# Changing a nanobody against a PadR family regulator

The target was a PadR family transcriptional regulator from Knoellia sinensis: MREDRQSQWLKGVLDLAVLAALSREESAYGYTLMASLGEFGFEGIKGGTIYPLLGRLEDEGLVKSEWVTGDAGPPRKYFWLTAAGRAELDAGRDGWRTFSQSMTTALEG

The starting binder was this nanobody, numbered sequentially along its chain: EVQLVESGGGLVQAGGSLRLSCVASGIDISKSWMAWYRQPPGNERDWVATIYGEKIWYADSVKGRFTVSRDNAKNTLYLQMNSLEPEDTATYYCWDDYNEIWGQGTLVTVSS

The predicted pose of the binder on its target:
């Protein structure tokens, strides 16, 4: 598989993959989320990609975040799904099943 | 390639001031998530301050004495250190949270 092709495909579904990763935990911060995406087989996604995407998902009301500060350490940013985010994940899951089946039929037919 | 280069360290008397610079390349500092850390001799790195967008956080030990700022035209992060104390003696590092990259560090020695 060409790297450009896989990158282009991932651009189209990364938001859905992020929602799916967040659905598996009550809350996550960036490196935990990147590790989860790696478990899905999406390696090498960097913070410079994931954090702006999370910001867009939050602007859309699908994700929320909070800065958490401790007594002695740097602030950390945590993310979790909203109810709208879970609904979007469910709809996206159904849409993907249809889309992927169409593509599979085309490639086999 | 992302690179961070600190400068501005040196020897300063207690009560004095010093401004550190971190020149960034390969990233846009205006959209960055960056921090200052310091490593006192023989000790672990300690968090000093974080900047993200318009938000800045400081460790309690430096609040009111240290100020972080950016110059977007020079792609440079600054740490203004005032009212320096001997306990501020350390190698100071800038850190890029997005790329997880450290600079090489710049030594600050505060004499009594």
């Amino acid at each position: 598989m060409r790297e450009d092709r896989q990158s282009q495909w991932l651009k189209g579904v990364l938001d859905l993959a992020v929602l799916a990763a967040l659905s598996r935990e009550e809350s996550a911060y960036g490196y935990t989320l990147m590790a989860s995406l790696g478990e899905f087989g999406f390696e090498g996604i960097k913070g410079g990609t994931i954090y702006p995407l999370l910001g867009r998902l939050e602007d859309e009301g699908l994700v929320k975040s909070e800065w958490v500060t401790g007594d002695a350490g740097p602030p950390r940013k945590y993310f979790w799904l909203t109810a709208a985010g879970r609904a979007e994940l469910d709809a996206g899951r159904d849409g993907w099943r249809t889309f992927s089946q169409s593509m599979t039929t085309a490639l086999e037919g | 390639e992302v690179q961070l280069v600190e400068s501005g360290g040196g020897l300063v008397q207690a009560g004095g001031s010093l401004r550190l610079s971190c020149v960034a390349s390969g990233i846009d500092i205006s959209k960055s998530w960056m921090a200052w850390y310091r490593q006192p001799p023989g000790n672990e790195r300690d968090w000093v301050a974080t900047i993200y967008g318009e938000k800045i956080w400081y460790a309690d030990s430096v609040k009111g004495r240290f100020t972080v700022s950016r110059d977007n035209a020079k792609n440079t992060l600054y740490l203004q250190m005032n009212s320096l104390e001997p306990e501020d003696t350390a190698t100071y590092y800038c850190w890029d949270d997005y790329n997880e990259i450290w600079g090489q560090g710049t030594l600050v020695t505060v004499s009594s």

Every structure and outcome here was computed, and no affinity was measured.

## Round 1: Phe55 and Arg98

With phenylalanine in place of Lys55 and arginine in place of Tyr98, one would have predicted far weaker binding than from the starting sequence, our first parent. Lys55, in CDR2, had rested against the target's Trp67, and Tyr98, in CDR3, against its Tyr51. The variant found no convincing pose, so we kept the parent.

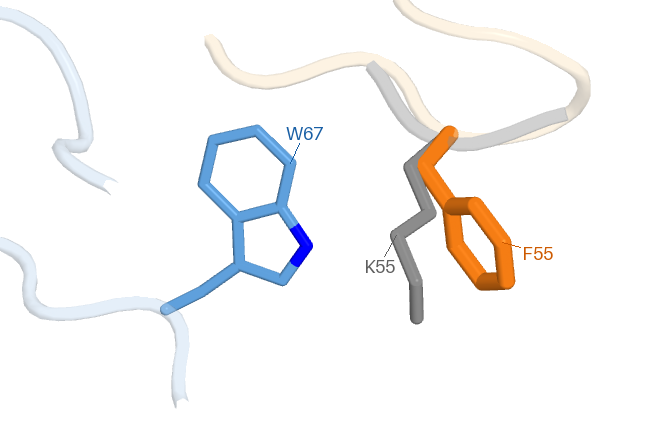
Phenylalanine in place of Lys55 near Trp67, overlaid on the parent's pose, with old side chains gray, new ones orange and target residues blue. In every panel, a dashed line is a polar contact in that particular model; the text goes by what most predictions agree on, which may be fewer bonds.

## Round 2: His52 and Lys53

Histidine in place of Tyr52 and lysine in place of Gly53 severely compromised predicted affinity. Tyr52 had leaned on the target's Trp67, while Gly53 had no steady partner. The smaller ring may have covered Trp67 poorly, but no reliable pose emerged to tell us.

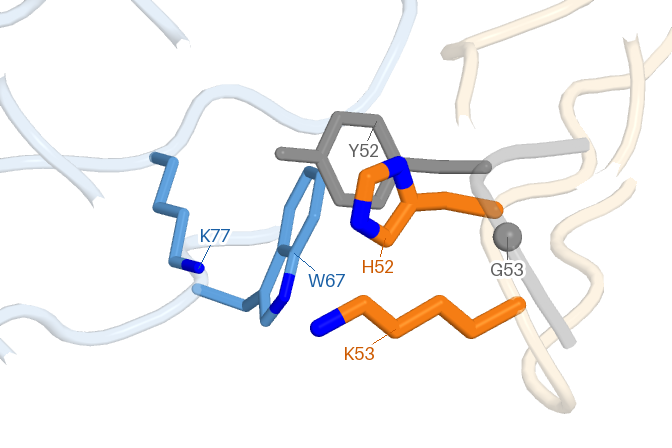
His52 and Lys53 beside the target's Trp67 and Lys77.

## Round 3: Val50 and Leu57

Bearing valine in place of Thr50 and leucine in place of Trp57, the binder was predicted to bind much less strongly. Both original CDR2 residues had touched the target's Pro75, and Trp57 also met its Trp67. The replacements were hydrophobic, yet the complex became uncertain, so oiliness alone was apparently insufficient.

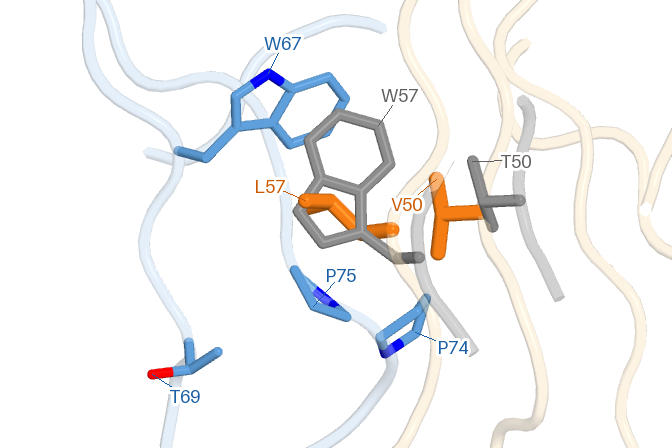
Val50 and Leu57 near the target's Trp67, Thr69 and Pro75.

## Round 4: Val33 and Thr98

The binder with valine in place of Trp33 and threonine in place of Tyr98 underperformed the parent sequence in the prediction. In CDR1, Trp33 had bridged the target's Tyr51 and Trp67, whereas valine reached only Trp67. Thr98 kept Tyr51 and added the target's Gly47, which seemingly did not make up for the lost rings.

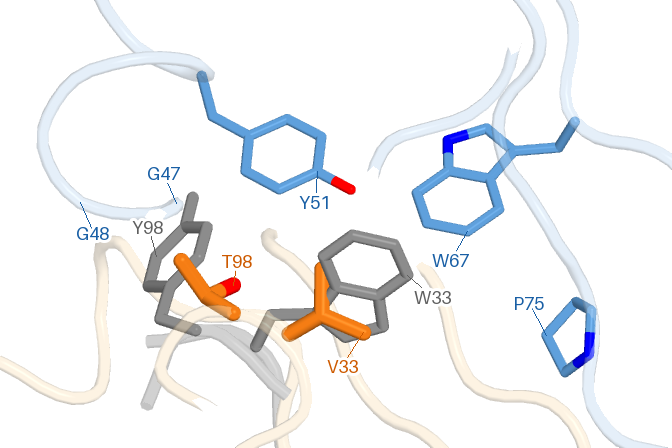
Val33 and Thr98 with the target's Gly47, Tyr51 and Trp67.

## Round 5: Tyr57 and Lys98

Given tyrosine in place of Trp57 and lysine in place of Tyr98, one would have expected a far looser hold. The old contacts, with the target's Trp67, Pro75 and Tyr51, gave way to an unresolved pose. Again a positive charge at 98 accompanied a large loss, though again it came with another change.

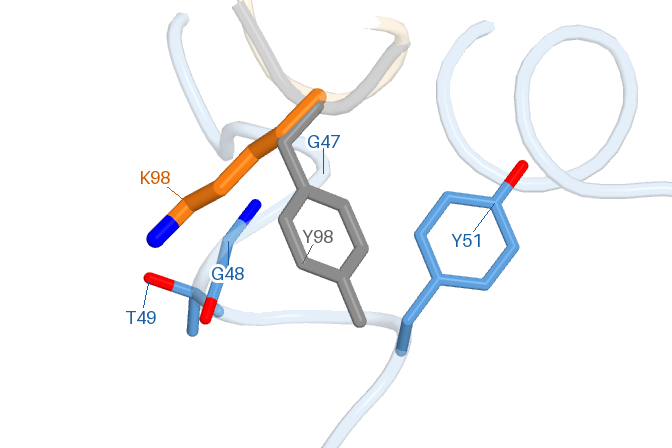
Lysine in place of Tyr98, overlaid on the parent's pose near the target's Gly48 and Tyr51.

## Round 6: Asp52 and Ile98

Aspartate in place of Tyr52 and isoleucine in place of Tyr98 boosted predicted affinity. Where tyrosine had only pressed against the target's Trp67, aspartate also formed a hydrogen bond, something a carboxylate can readily accept from an indole NH. Ile98 kept the target's Tyr51 and added Gly47. Elsewhere, the binder's Trp33 reached the target's Lys77, while Lys55 eased away from Trp67. Both changes entered the parent sequence.

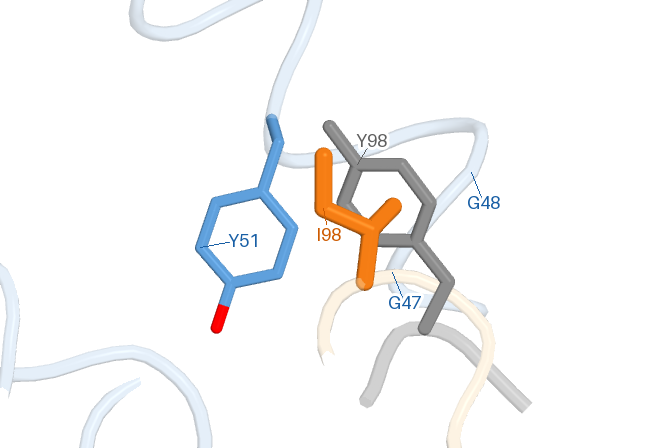
Isoleucine in place of Tyr98 beside the target's Gly47, Gly48 and Tyr51.

## Round 7: Lys53 and Ile57

Carrying lysine in place of Gly53 and isoleucine in place of Trp57, the binder was modelled to bind more strongly. Isoleucine preserved contact with the target's Trp67 and Pro75, so a large ring was unnecessary there. Lys53 merely grazed the target's Asp59, and the binder's Thr50 shifted from Pro75 to Trp67. These contacts did not clearly explain the gain. We carried both changes forward.

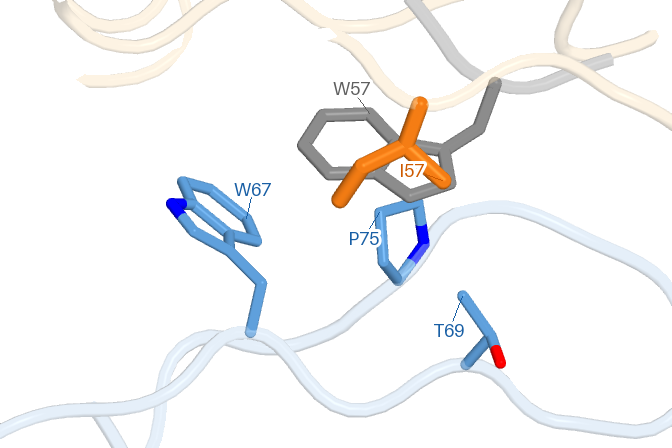
Isoleucine in place of Trp57 with the target's Trp67, Thr69 and Pro75.

## Round 8: Ser52 and Thr97

The binder with serine in place of Asp52 and threonine in place of Asp97 fell far short of the parent's predicted affinity. In this parent, Asp52 both hydrogen-bonded to the target's Trp67 and formed a salt bridge with its Lys77. Serine did neither, and Thr97 lost a faint touch on Trp67. The binder's Glu54 took over both polar interactions, but Trp33 lost the target's Phe79. Perhaps it mattered where the acid sat.

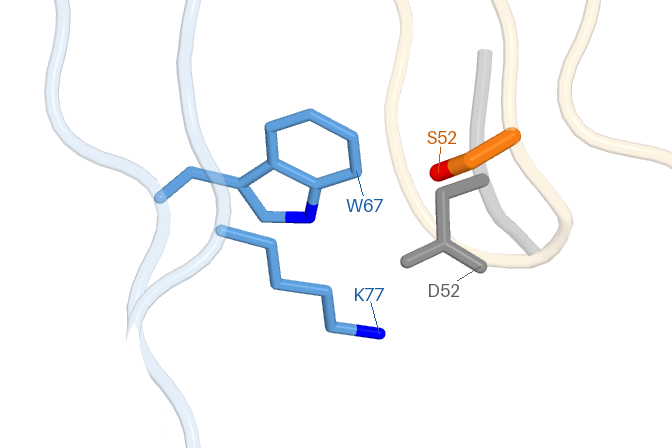
Serine in place of Asp52 near the target's Trp67 and Lys77.

## Round 9: Asn33 and Glu98

With asparagine in place of Trp33 and glutamate in place of Ile98, one would have predicted much weaker binding. Trp33 had been spanning the target's Tyr51, Trp67, Lys77 and Phe79, with Ile98 also on Tyr51. Polar groups probably suited this largely aromatic surface badly, and the model could not place the binder with confidence.

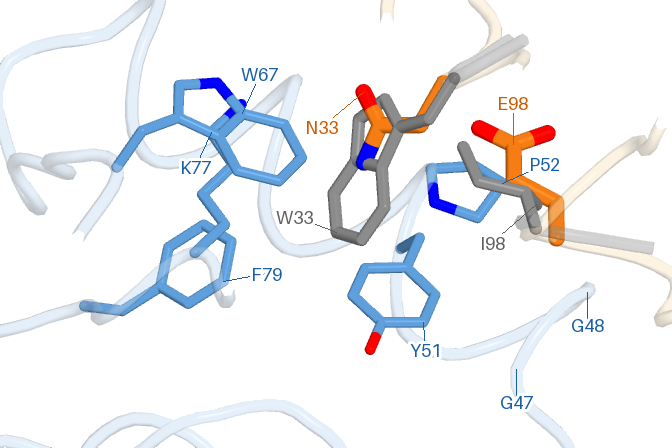
Asn33 and Glu98 with the target's Tyr51, Trp67, Lys77 and Phe79.

## Round 10: Asn52 and Val98

Asparagine in place of Asp52 and valine in place of Ile98 sharply reduced computed affinity, leaving no trustworthy pose. Asparagine has aspartate's shape without the charge that paired with the target's Lys77, and valine offers less surface to its Tyr51. Either modest change could have mattered.

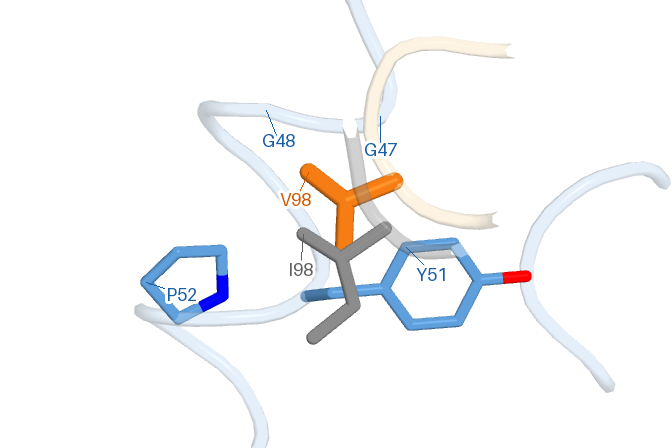
Valine in place of Ile98 near the target's Gly48, Tyr51 and Pro52.

## Round 11: Thr28 and Trp98

Bearing threonine in place of Asp28 and tryptophan in place of Ile98, the binder was expected to bind more strongly. Isoleucine had lain against the target's Tyr51. Tryptophan covered both Tyr51 and Pro52, and its backbone hydrogen-bonded to that of the target's Gly48. Position 28, in CDR1, made no steady contact before or after, so the broad ring seemed the likelier cause, although it was not tested alone. This became the parent sequence.

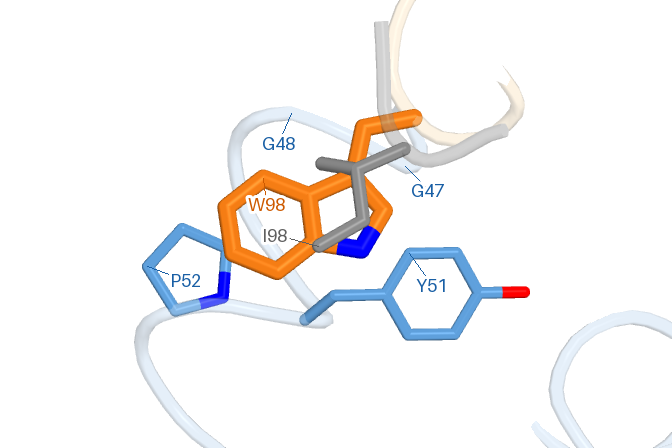
Tryptophan in place of Ile98 with the target's Gly48, Tyr51 and Pro52.

## Round 12: Ile50 and Val57

The binder with isoleucine in place of Thr50 and valine in place of Ile57 trailed the parent badly in predicted affinity. The shorter Val57 kept the target's Pro75 but lost Trp67. Ile50 added Pro75 to threonine's contact with Trp67, and the binder's framework Trp47 gained a hydrogen bond to the target's Gly73 backbone. These exchanges hardly explained so large a drop.

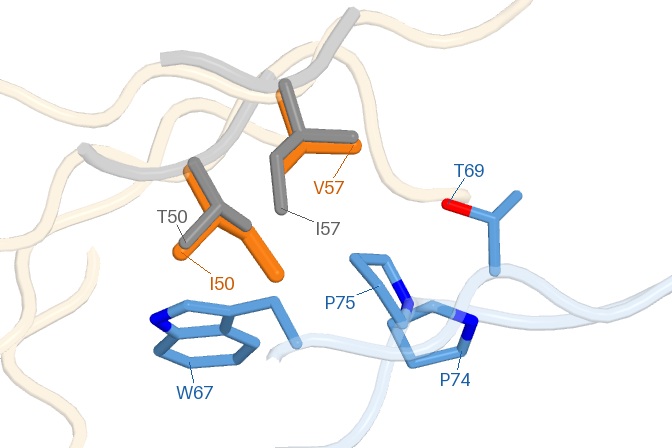
Ile50 and Val57 near the target's Trp67, Pro74 and Pro75.

## Round 13: Tyr33 and Gly57

From tyrosine in place of Trp33 and glycine in place of Ile57, one would have predicted far weaker binding. Glycine removed the side chain touching the target's Trp67 and Pro75, and tyrosine offered a smaller ring to the surface from Tyr51 to Phe79. No dependable pose remained.

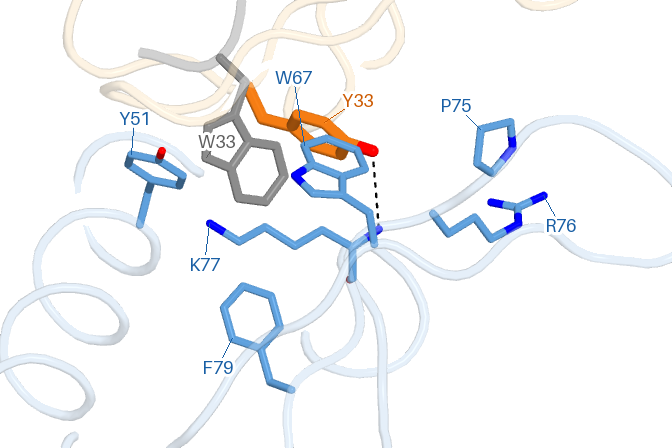
Tyrosine in place of Trp33 among the target's Tyr51, Trp67, Lys77 and Phe79.

## Round 14: Pro33 and Tyr98

Proline in place of Trp33 and tyrosine in place of Trp98 greatly compromised modelled affinity. Proline retained the target's Trp67 but gave up Tyr51, Lys77 and Phe79. Tyr98 held on to Tyr51 and the Gly48 backbone bond, yet missed Pro52. Less surface was probably buried at both sites.

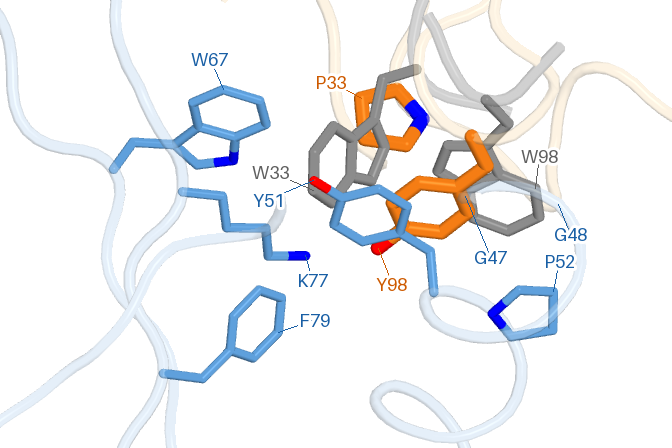
Pro33 and Tyr98 with the target's Gly48, Tyr51, Pro52 and Trp67.

## Round 15: Glu52 and Arg55

With glutamate in place of Asp52 and arginine in place of Lys55, the binder was predicted to bind less strongly. Glutamate kept the hydrogen bond to the target's Trp67 and the salt bridge to Lys77, and arginine lay against Trp67, which lysine had only brushed. The contacts did not account for the decline, though longer side chains may cost more to hold still.

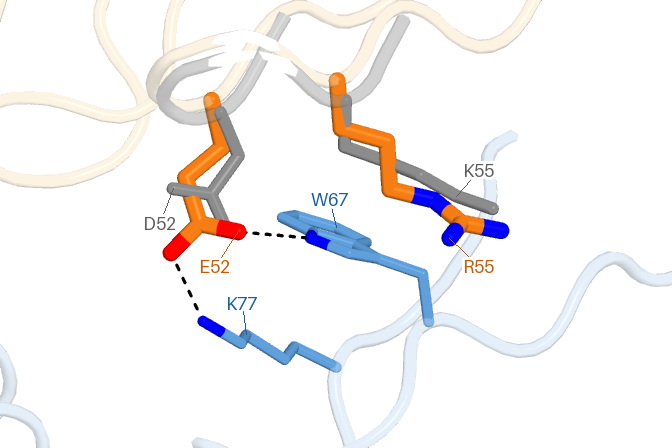
Glu52 and Arg55 beside the target's Trp67 and Lys77.

## Round 16: Leu50 and Phe98

The binder with leucine in place of Thr50 and phenylalanine in place of Trp98 was computed to underperform the parent. Leucine touched the target's Trp67, as threonine had. Phenylalanine met the target's Gly47, Gly48, Tyr51 and Pro52, but the backbone hydrogen bond to Gly48 disappeared. That loss may have contributed, even though the binder's Trp47 gained a bond to the target's Gly73.

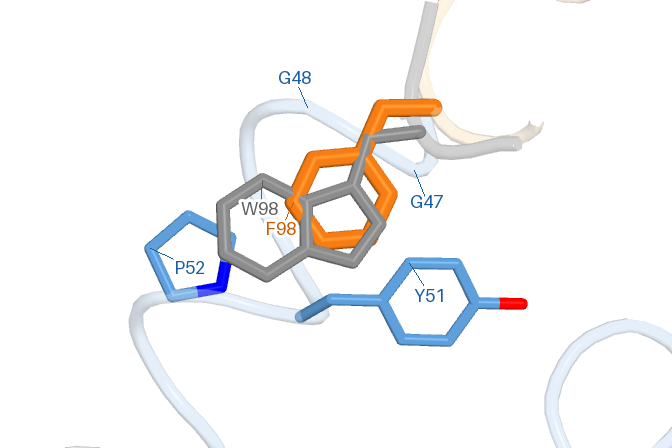
Phenylalanine in place of Trp98 with the target's Gly47, Gly48, Tyr51 and Pro52.

## Round 17: Val52 and Phe98

Given valine in place of Asp52 and phenylalanine in place of Trp98, one would have expected much poorer binding. Valine could not reproduce aspartate's polar bonds to the target's Trp67 and Lys77, and no credible pose appeared. Phe98 had allowed a pose in the previous round, so suspicion fell mainly on position 52.

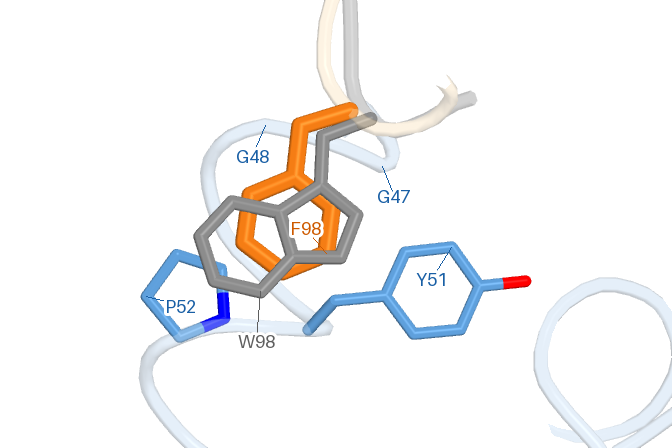
Phenylalanine in place of Trp98 near the target's Gly48, Tyr51 and Pro52.

## Round 18: Asn52 and Asn57

Asparagine in place of both Asp52 and Ile57 cut predicted affinity steeply and left the docking uncertain. One change removed the charge facing the target's Lys77, while the other put a polar amide where isoleucine had met its Trp67 and Pro75.

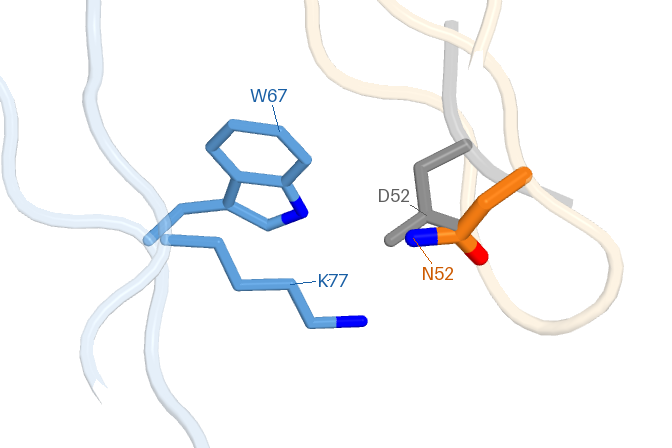
Asparagine in place of Asp52 beside the target's Trp67 and Lys77.

## Round 19: Tyr33 and Arg52

Bearing tyrosine in place of Trp33 and arginine in place of Asp52, the binder was expected to bind far less strongly. Arginine plausibly repelled the target's Lys77, aspartate's former partner, while tyrosine shrank the ring facing its Tyr51, Trp67 and Phe79. There was no settled pose to inspect.

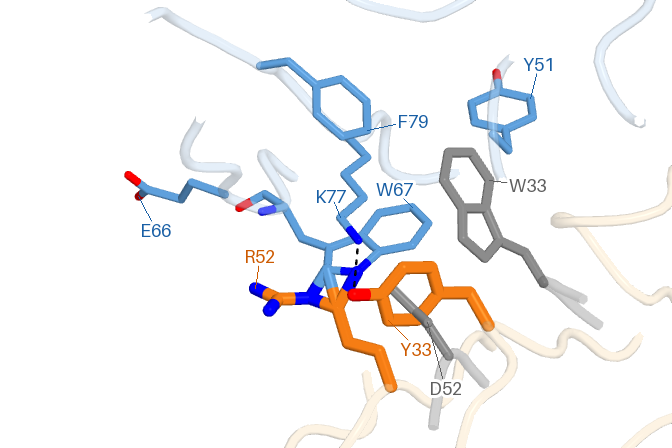
Tyr33 and Arg52 with the target's Tyr51, Trp67, Lys77 and Phe79.

## What this target wants from a binder

The best design came from round 11 and carried Thr28, Asp52, Lys53, Ile57 and Trp98. It was predicted to bind far better than the starting nanobody, although its modelled interface was only moderately confident.

Its sequence was: EVQLVESGGGLVQAGGSLRLSCVASGITISKSWMAWYRQPPGNERDWVATIDKEKIIYADSVKGRFTVSRDNAKNTLYLQMNSLEPEDTATYYCWDDWNEIWGQGTLVTVSS

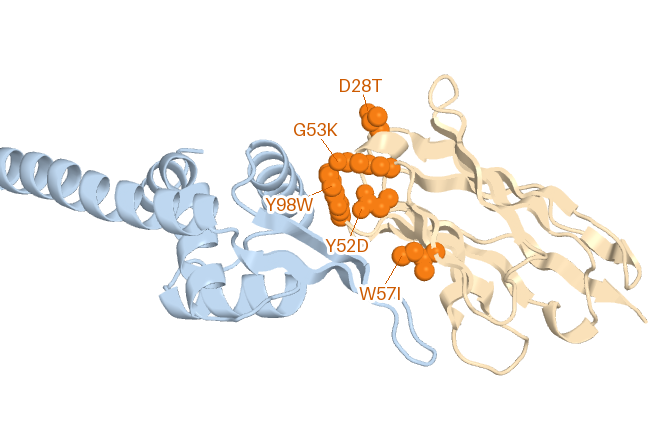
The final complex, with the target pale blue, the binder pale orange and side chains that differ from the start as orange spheres.

The predictions favored two broad rings on the binder. Trp33 spanned the target's Tyr51, Trp67, Lys77 and Phe79, while Trp98 covered its helical Tyr51 and Pro52 and made a backbone bond to Gly48. They also favored a short acid at 52, where aspartate engaged both Trp67 and Lys77 on the target's strands.

Around this core, the preferred binder had hydrophobic isoleucine at 57 against Trp67 and Pro75, and small threonine at 50 against Trp67. Its framework Trp47, never varied, lay along the target's loop at Gly73, Pro74 and Pro75.

Because changes always came in pairs, the warnings remained inferences. The predictions argued against shrinking Trp33, putting a charge at 98, removing or reversing the charge of Asp52, enlarging Thr50, or using a small or polar residue at 57.